# Nanobody variants against endoribonuclease YoeB

The target is endoribonuclease YoeB: MSKNKKQNSTSEDKQPSFPQVPGFSSQFKSDLQWWFKNDKKRAEKILDLVTEVMRNPFQGIGKPEPLKYMEGNIWSRRIDLEHRLIYRISATQIDFLACRFHYDNL

The starting nanobody, numbered sequentially along its chain: EVQLVESGGGLVQPGGSLRLSCAASGFTFSRYVMSWVRQAPGKGLEWIGRINVRGSTKYNPSLKSLVTISRDNSKNTLYLQMNSLRAEDTATYYCARGFELDLPSLGLGILFLEYWGQGTTVTVSS

Backbone model:
């Protein structure tokens, strides 16, 4: 009786259909290393955002937004006023692409 | 007080040409990647292309033969030249300032467009 309710309430059929495997680009890893060196609290927030993305890539903290003007199902979440976590949702994984904007876009 | 103001929209006949302008103020125009994006009525945003600080352009492959993006840094102005216009080119056209993240090992260029103009409307009437 309660086992059936518990199984139904915990079943993955309520989860949106999206991949559960993270990928991390070389740029993302380099960005995160920079944050750990320069601002540990931001580095920890970025890891919280990554965790939240893996729970639900479309909702949660950081004002998730699709970059609708781009192909590839690319999304952003806010780290602070200047920086965003950028990730892509594909058929096989969620790819974390960058987490630091470089203002030397020369 | 970043401002982007598009102009040059209006009614144009099929097969015609049109040049849109975007006047920029409140920032050092020459130091930023600039993009054009459009939105047809009832449809999603469609990226047209961008021009970087060195004047190099990239275009949406489906529009590449129809559009040319240029910039005049002395006038703080971005341009979009459109040729051989058709009814499906009817849209609101936006100028946007942003950042480009190149991820060449993944074959990706990502644009984050932070500031947008109000748009200028182009109607191609048959």
């Amino acid at each position: 009786m309660s086992k059936n309710k518990k199984q139904n309430s915990t079943s993955e059929d309520k989860q949106p259909s999206f991949p559960q495997v993270p990928g991390f680009s070389s740029q993302f890893k380099s960005d995160l290393q920079w944050w750990f060196k320069n601002d540990k609290k931001r580095a920890e927030k970025i890891l919280d955002l990554v965790t939240e993305v893996m729970r639900n890539p479309f909702q949660g903290i950081g004002k998730p937004e699709p970059l609708k003007y781009m192909e590839g199902n690319i999304w952003s979440r806010r780290i602070d006023l200047e920086h965003r976590l950028i990730y892509r949702i594909s058929a096989t994984q969620i790819d974390f692409l960058a987490c630091r904007f470089h203002y030397d876009n020369l | 007080e970043v401002q982007l103001v598009e102009s040059g929209g209006g009614l144009v006949q099929p097969g015609g040409s049109l040049r849109l302008s975007c006047a920029a103020s409140g920032f050092t125009f020459s130091r930023y990647v600039m993009s054009w994006v459009r939105q047809a009525p009832g449809k999603g945003l469609e990226w047209i292309g961008r021009i970087n600080v060195r004047g190099s352009t990239k275009y949406n492959p489906s529009l590449k033969s129809l559009v040319t993006i240029s910039r005049d840094n002395s006038k703080n102005t971005l341009y979009l030249q459109m040729n051989s216009l058709r009814a499906e080119d009817t849209a609101t056209y936006y100028c946007a300032r942003g950042f480009e993240l190149d991820l060449p090992s993944l074959g990706l260029g990502i644009l984050f467009l932070e500031y947008w103009g109000q748009g200028t409307t182009v109607t191609v009437s048959s």

Every structure and binding outcome here comes from a prediction, not a measurement.

## 1. L103V

What does L103V do to a binder whose CDR3 Leu103 rests against the target's Gln27 and Leu97?

Predicted binding is about the same, and the starting design remains the running best. The shorter valine makes no steady contact with the target, which suggests that leucine's packing here contributes little.

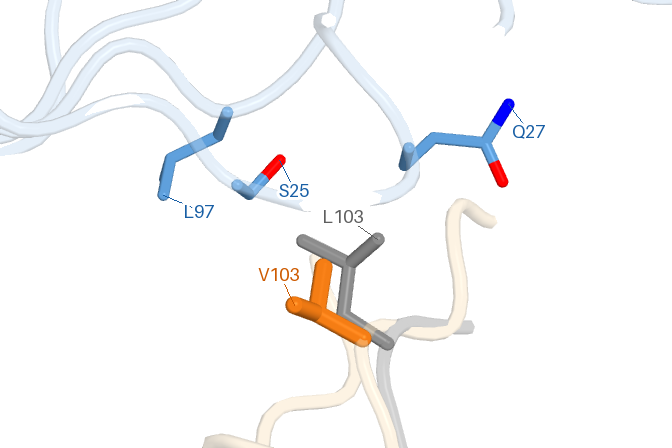
L103V, with the old side chain in gray, the new one in orange, and target residues Ser25, Gln27 and Leu97 in blue. Dashes in these pictures mark polar contacts in a single prediction; the description keeps to bonds found in a majority of the models.

## 2. I110M

Ile110 in CDR3 sits against a hydrophobic patch formed by the target's Met70, Ile74, Ile86 and Leu97. How does I110M fare?

The design ranks lower and is set aside. It has no reliable modelled pose, so its contacts are unknown. Methionine is also hydrophobic, but its long, flexible chain may fit this patch less well than compact, branched isoleucine.

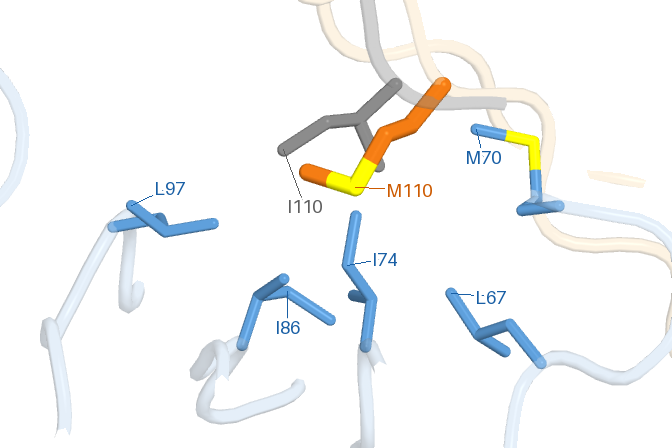
I110M with target residues Leu67, Met70, Ile74, Ile86 and Leu97.

## 3. V33A and L111Q

The binder's Val33, in CDR1, has no steady target contact, while its Leu111, in CDR3, hydrogen-bonds through the backbone to target Tyr69. What happens with V33A and L111Q together?

The pair is computed to be unfavorable, and neither mutation is kept. The binder cannot be placed with confidence. Glutamine could make the same backbone bond, so lost hydrophobic bulk at either position is a possible cause, but the two effects cannot be separated.

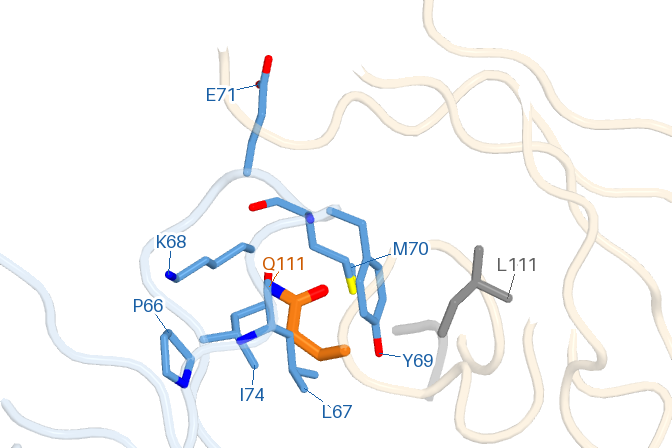
L111Q, overlaid on the earlier design's pose, with target residues Pro66 through Glu71 and Ile74.

## 4. F112D

What follows from F112D, given that Phe112 in CDR3 lies against the target's Leu67, Arg84 and Phe101?

Predicted binding is weaker, so Phe112 stays. No dependable pose emerges. Although aspartate could in principle pair with target Arg84, a small, charged group is probably a poor substitute for a ring that covers nonpolar surface.

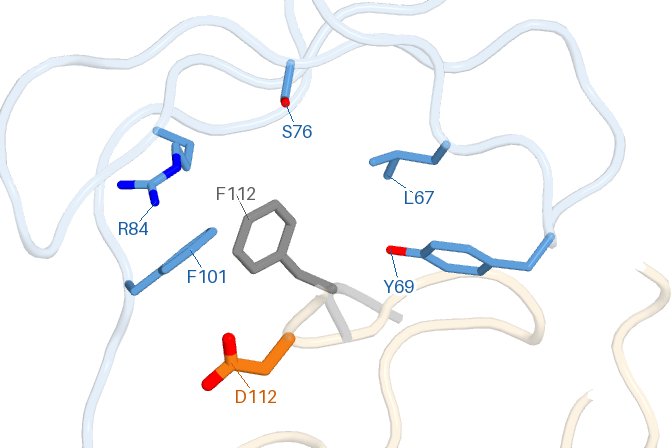
F112D, placed on the earlier design's pose, with target residues Leu67, Tyr69, Ser76, Arg84 and Phe101.

## 5. F99Y

Phe99 in CDR3 meets the aromatic rings of target Phe101 and Tyr103. What is the effect of adding a hydroxyl through F99Y?

The design ranks about level with the running best, which stays in place. Tyr99 only grazes target Tyr103, and binder Ile110 loses contact with target Ile86 and Leu97. The contacts do not explain why these losses cost so little.

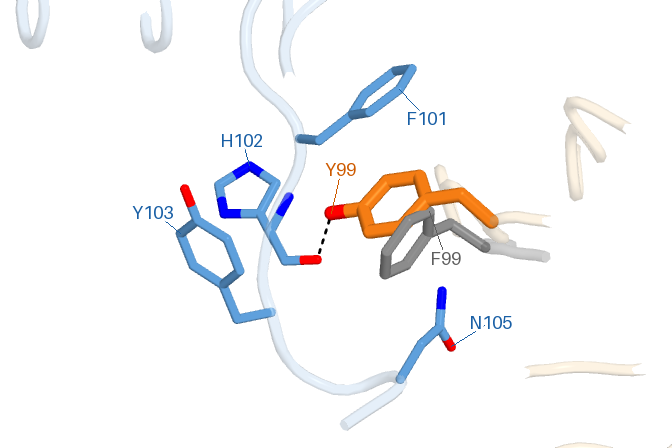
F99Y with target residues Phe101, His102, Tyr103 and Asn105.

## 6. R31Q

How does the binder respond to R31Q in CDR1, where Arg31 just brushes target Asn105?

The mutation is computed to be roughly neutral and is not carried forward. Gln31 lightly touches target Leu106 instead, and binder Ile110 loses its contact with target Ile86. Position 31 seems too peripheral for its charge to matter much.

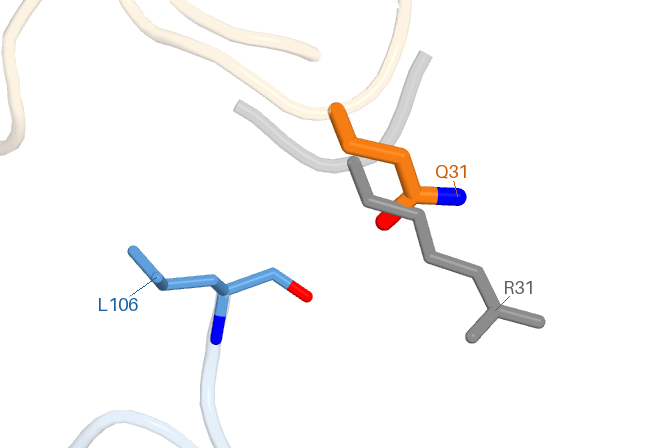
R31Q with target residue Leu106.

## 7. S105D

Ser105 in CDR3 makes only glancing contact with target Ser26. What comes of S105D?

Predicted binding is stronger, and this design becomes the running best. Asp105 hydrogen-bonds to target Ser26, which lies in a helix, and binder Phe112 gains contact with target Ser76. Aspartate reaches farther than serine and is a good hydrogen-bond acceptor, which probably turns a loose approach into a defined polar contact.

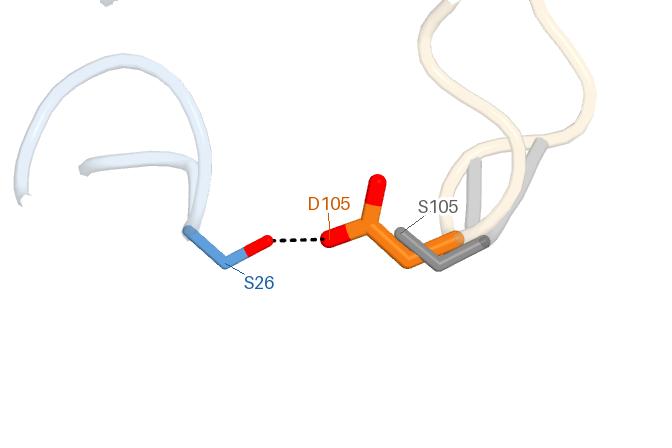
S105D with target residue Ser26.

## 8. L103I

With Asp105 in place, binder Leu103 still lies against target Gln27 and Leu97. Does moving the side chain's branch point with L103I matter?

The design ranks higher, so the running best now carries S105D and L103I. Ile103 touches the same target residues, while binder Asp105 now packs against target Ser26 in addition to bonding with it. Branching next to the backbone may steady this part of CDR3. Valine shares that branching but is shorter, and it lost these contacts in the starting background.

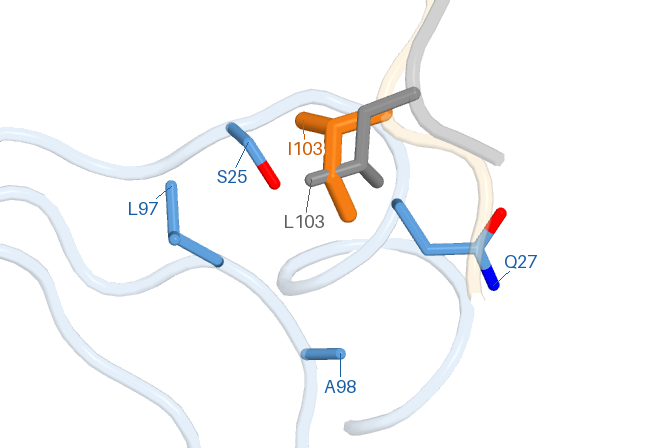
L103I with target residues Ser25, Gln27, Leu97 and Ala98.

## 9. D102E and L106S

In CDR3, Asp102 skims target Gln27, and the binder's Leu106 skims target Ser25, Arg88 and Leu97. What do D102E and L106S do together?

Predicted binding is far weaker, and both are dropped. The variant has no trustworthy pose, and the light original contacts do not account for so large an effect. Lengthening the acid or removing the hydrophobic leucine might disturb the loop's shape, but neither mutation is tested alone.

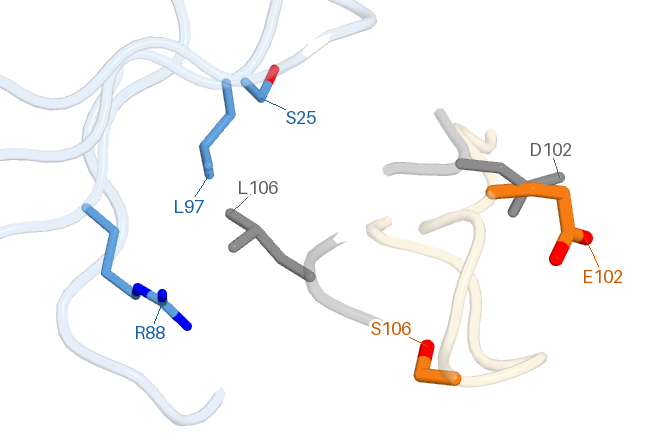
L106S and D102E, superimposed on the earlier design's pose, with target residues Ser25, Arg88 and Leu97.

## 10. F99R

What if F99R puts a long, positively charged side chain where binder Phe99 contacts target Phe101 and Tyr103?

This design ranks far lower, leaving the running best unchanged. Its placement on the target is uncertain. In this version of the loop, flexible arginine may be unable to settle into a position that makes up for the lost ring.

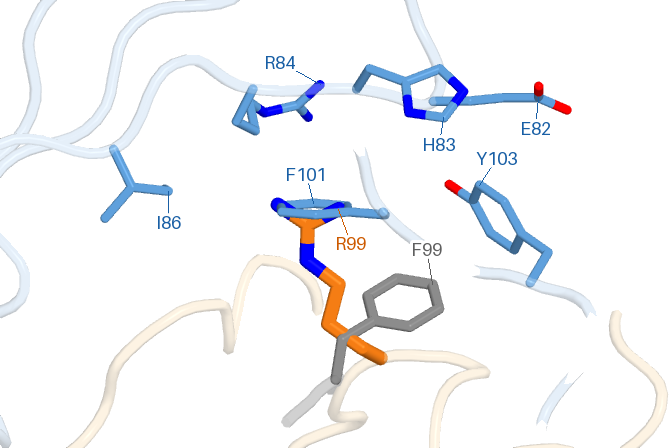
F99R, overlaid on the earlier design's pose, with target residues Glu82, His83, Arg84, Ile86, Phe101 and Tyr103.

## 11. F99D

And what of F99D, which swaps the same binder ring, beside target Phe101 and Tyr103, for a negative charge?

It is computed to be strongly unfavorable and is not kept. No reliable pose is available. Aspartate is probably too short and polar to cover the target's aromatic rings, and nearby target Glu82 may repel it.

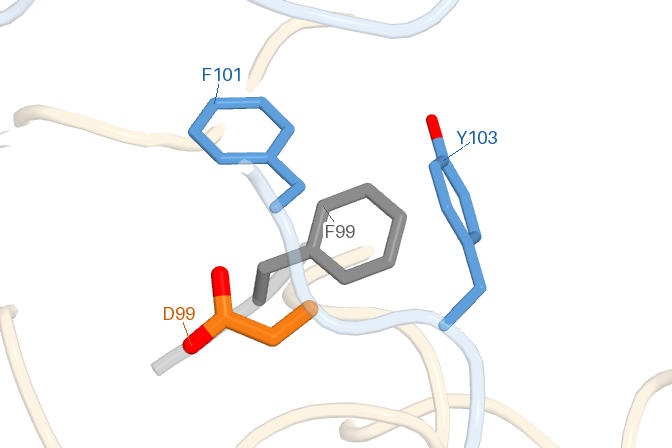
F99D, set on the earlier design's pose, with target residues Phe101 and Tyr103.

## 12. L113P

Leu113 in CDR3 both packs against target Tyr69 and forms a backbone hydrogen bond to it. How does L113P compare?

Predicted binding is much weaker, so leucine stays. The modelled complex is too uncertain to show new contacts. Proline lacks a backbone amide hydrogen and restricts the chain's geometry, so it could disrupt the hydrogen bond and the packing at once.

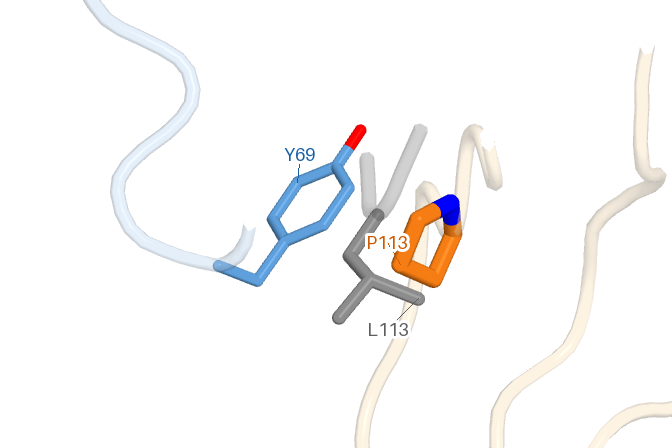
L113P with target residue Tyr69.

## 13. E114M

In the running best, Glu114 of CDR3 forms a salt bridge with target Arg84. Where does E114M rank?

It ranks far lower, and Glu114 is retained. The binder adopts a different pose, in which Met114 has no steady target contact. Uncharged methionine cannot form the salt bridge, which may have helped orient the loop in this design.

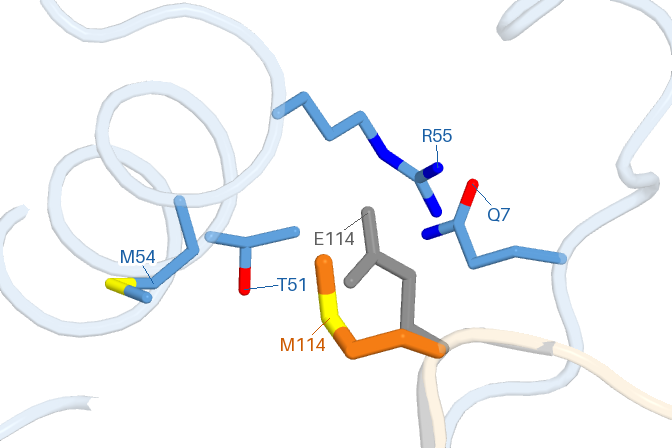
E114M, with the old binder laid onto the new pose, and target residues Gln7, Thr51, Met54 and Arg55.

## 14. L106Y

Binder Leu106 sits at the edge of contact with target Ser25, Arg88 and Leu97. What happens when L106Y introduces an aromatic ring?

The mutation is computed to be highly unfavorable and is discarded. No clear pose is predicted. Tyrosine may be too bulky or too polar for this place in the loop. Together with design 9, this hints that leucine supports the shape of CDR3, though the contacts do not establish it.

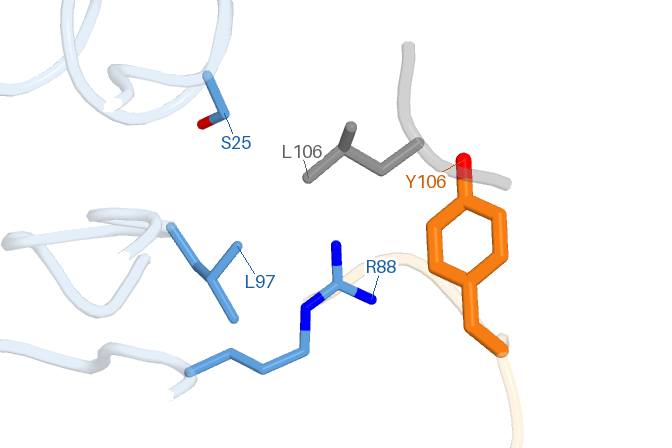
L106Y, placed on the earlier design's pose, with target residues Ser25, Arg88 and Leu97.

## 15. F99R and G109T

Within CDR3, Phe99 rests on target Phe101 and Tyr103, and Gly109 grazes target Met70. What results from combining F99R with G109T?

Predicted binding is stronger, and both mutations join the running best. Arg99 keeps the packing against target Phe101 and Tyr103, hydrogen-bonds to that tyrosine, and forms a salt bridge with target Glu82. Thr109 still only grazes target Met70. Elsewhere, binder Ile110 gains contact with target Ile86, while framework Leu45 loses contact with target Tyr69.

F99R alone ranks far lower on the same background in design 10, so Thr109 makes the difference when arginine is present. Threonine is less flexible than glycine and may hold the loop in a shape that lets arginine reach its partners. Whether G109T would help by itself is unknown.

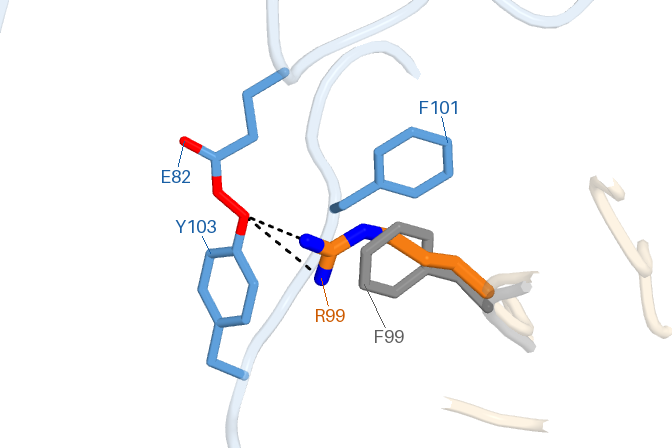
F99R with target residues Glu82, Phe101 and Tyr103.

## 16. R54F and L113Y

Arg54 in CDR2 now has no steady target contact, while binder Leu113 retains its packing and backbone bond with target Tyr69. How do R54F and L113Y fare as a pair?

The design ranks far below the running best, and neither mutation is adopted. It yields no dependable pose. A tyrosine at binder position 113 might crowd target Tyr69, but the change from a charged to an aromatic residue in CDR2 could also be responsible.

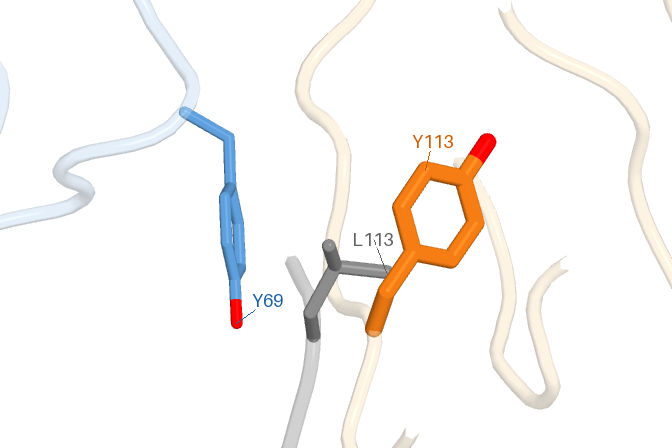
L113Y with target residue Tyr69.

## 17. I110M

Binder Ile110, now next to Thr109, contacts target Met70, Ile74, Ile86 and Leu97. What does I110M do in this setting?

Predicted binding is far weaker, so isoleucine remains. As in design 2, the variant cannot be positioned reliably. A loss in both backgrounds suggests that this patch is sensitive to side-chain shape as well as hydrophobicity.

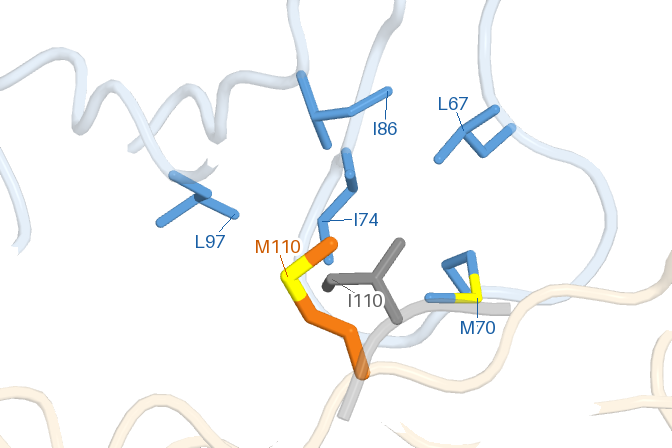
I110M with target residues Leu67, Met70, Ile74, Ile86 and Leu97.

## The overall best

Design 15 is the overall best, carrying F99R, L103I, S105D and G109T, all in CDR3. It ranks far higher than the start, and its interface is predicted with confidence.

Its sequence is: EVQLVESGGGLVQPGGSLRLSCAASGFTFSRYVMSWVRQAPGKGLEWIGRINVRGSTKYNPSLKSLVTISRDNSKNTLYLQMNSLRAEDTATYYCARGRELDIPDLGLTILFLEYWGQGTTVTVSS

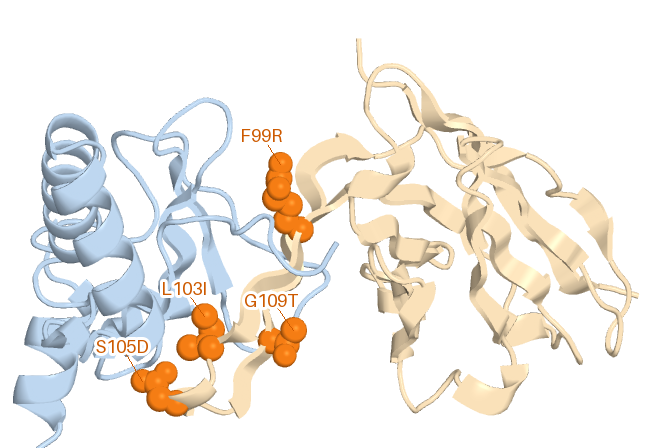
The whole final complex, with the target in pale blue, the binder in pale orange, and side chains that differ from the start as orange spheres.

## What does YoeB want from a binder?

The predictions favor a CDR3 that covers the target's nonpolar surface with well-fitted side chains. Isoleucine at 110 suits target Met70, Ile74, Ile86 and Leu97, phenylalanine at 112 suits target Leu67, Arg84 and Phe101, and isoleucine at 103 suits target Gln27 and Leu97. Target Tyr69 is held by backbone hydrogen bonds from binder Leu111 and Leu113, with packing from Leu113 and framework Val37 and Trp116.

Polar residues are favored where they have a partner. Aspartate at 105 bonds to target Ser26, and arginine at 99 pairs with target Glu82 while lying against target Phe101 and Tyr103. Among these designs, that arginine is favored only alongside threonine at 109.

The predictions argue against aspartate at binder positions 99 or 112, methionine at 110 and proline at 113. They also favor keeping the binder's Glu114 and Leu106, even though that leucine makes little direct contact with the target.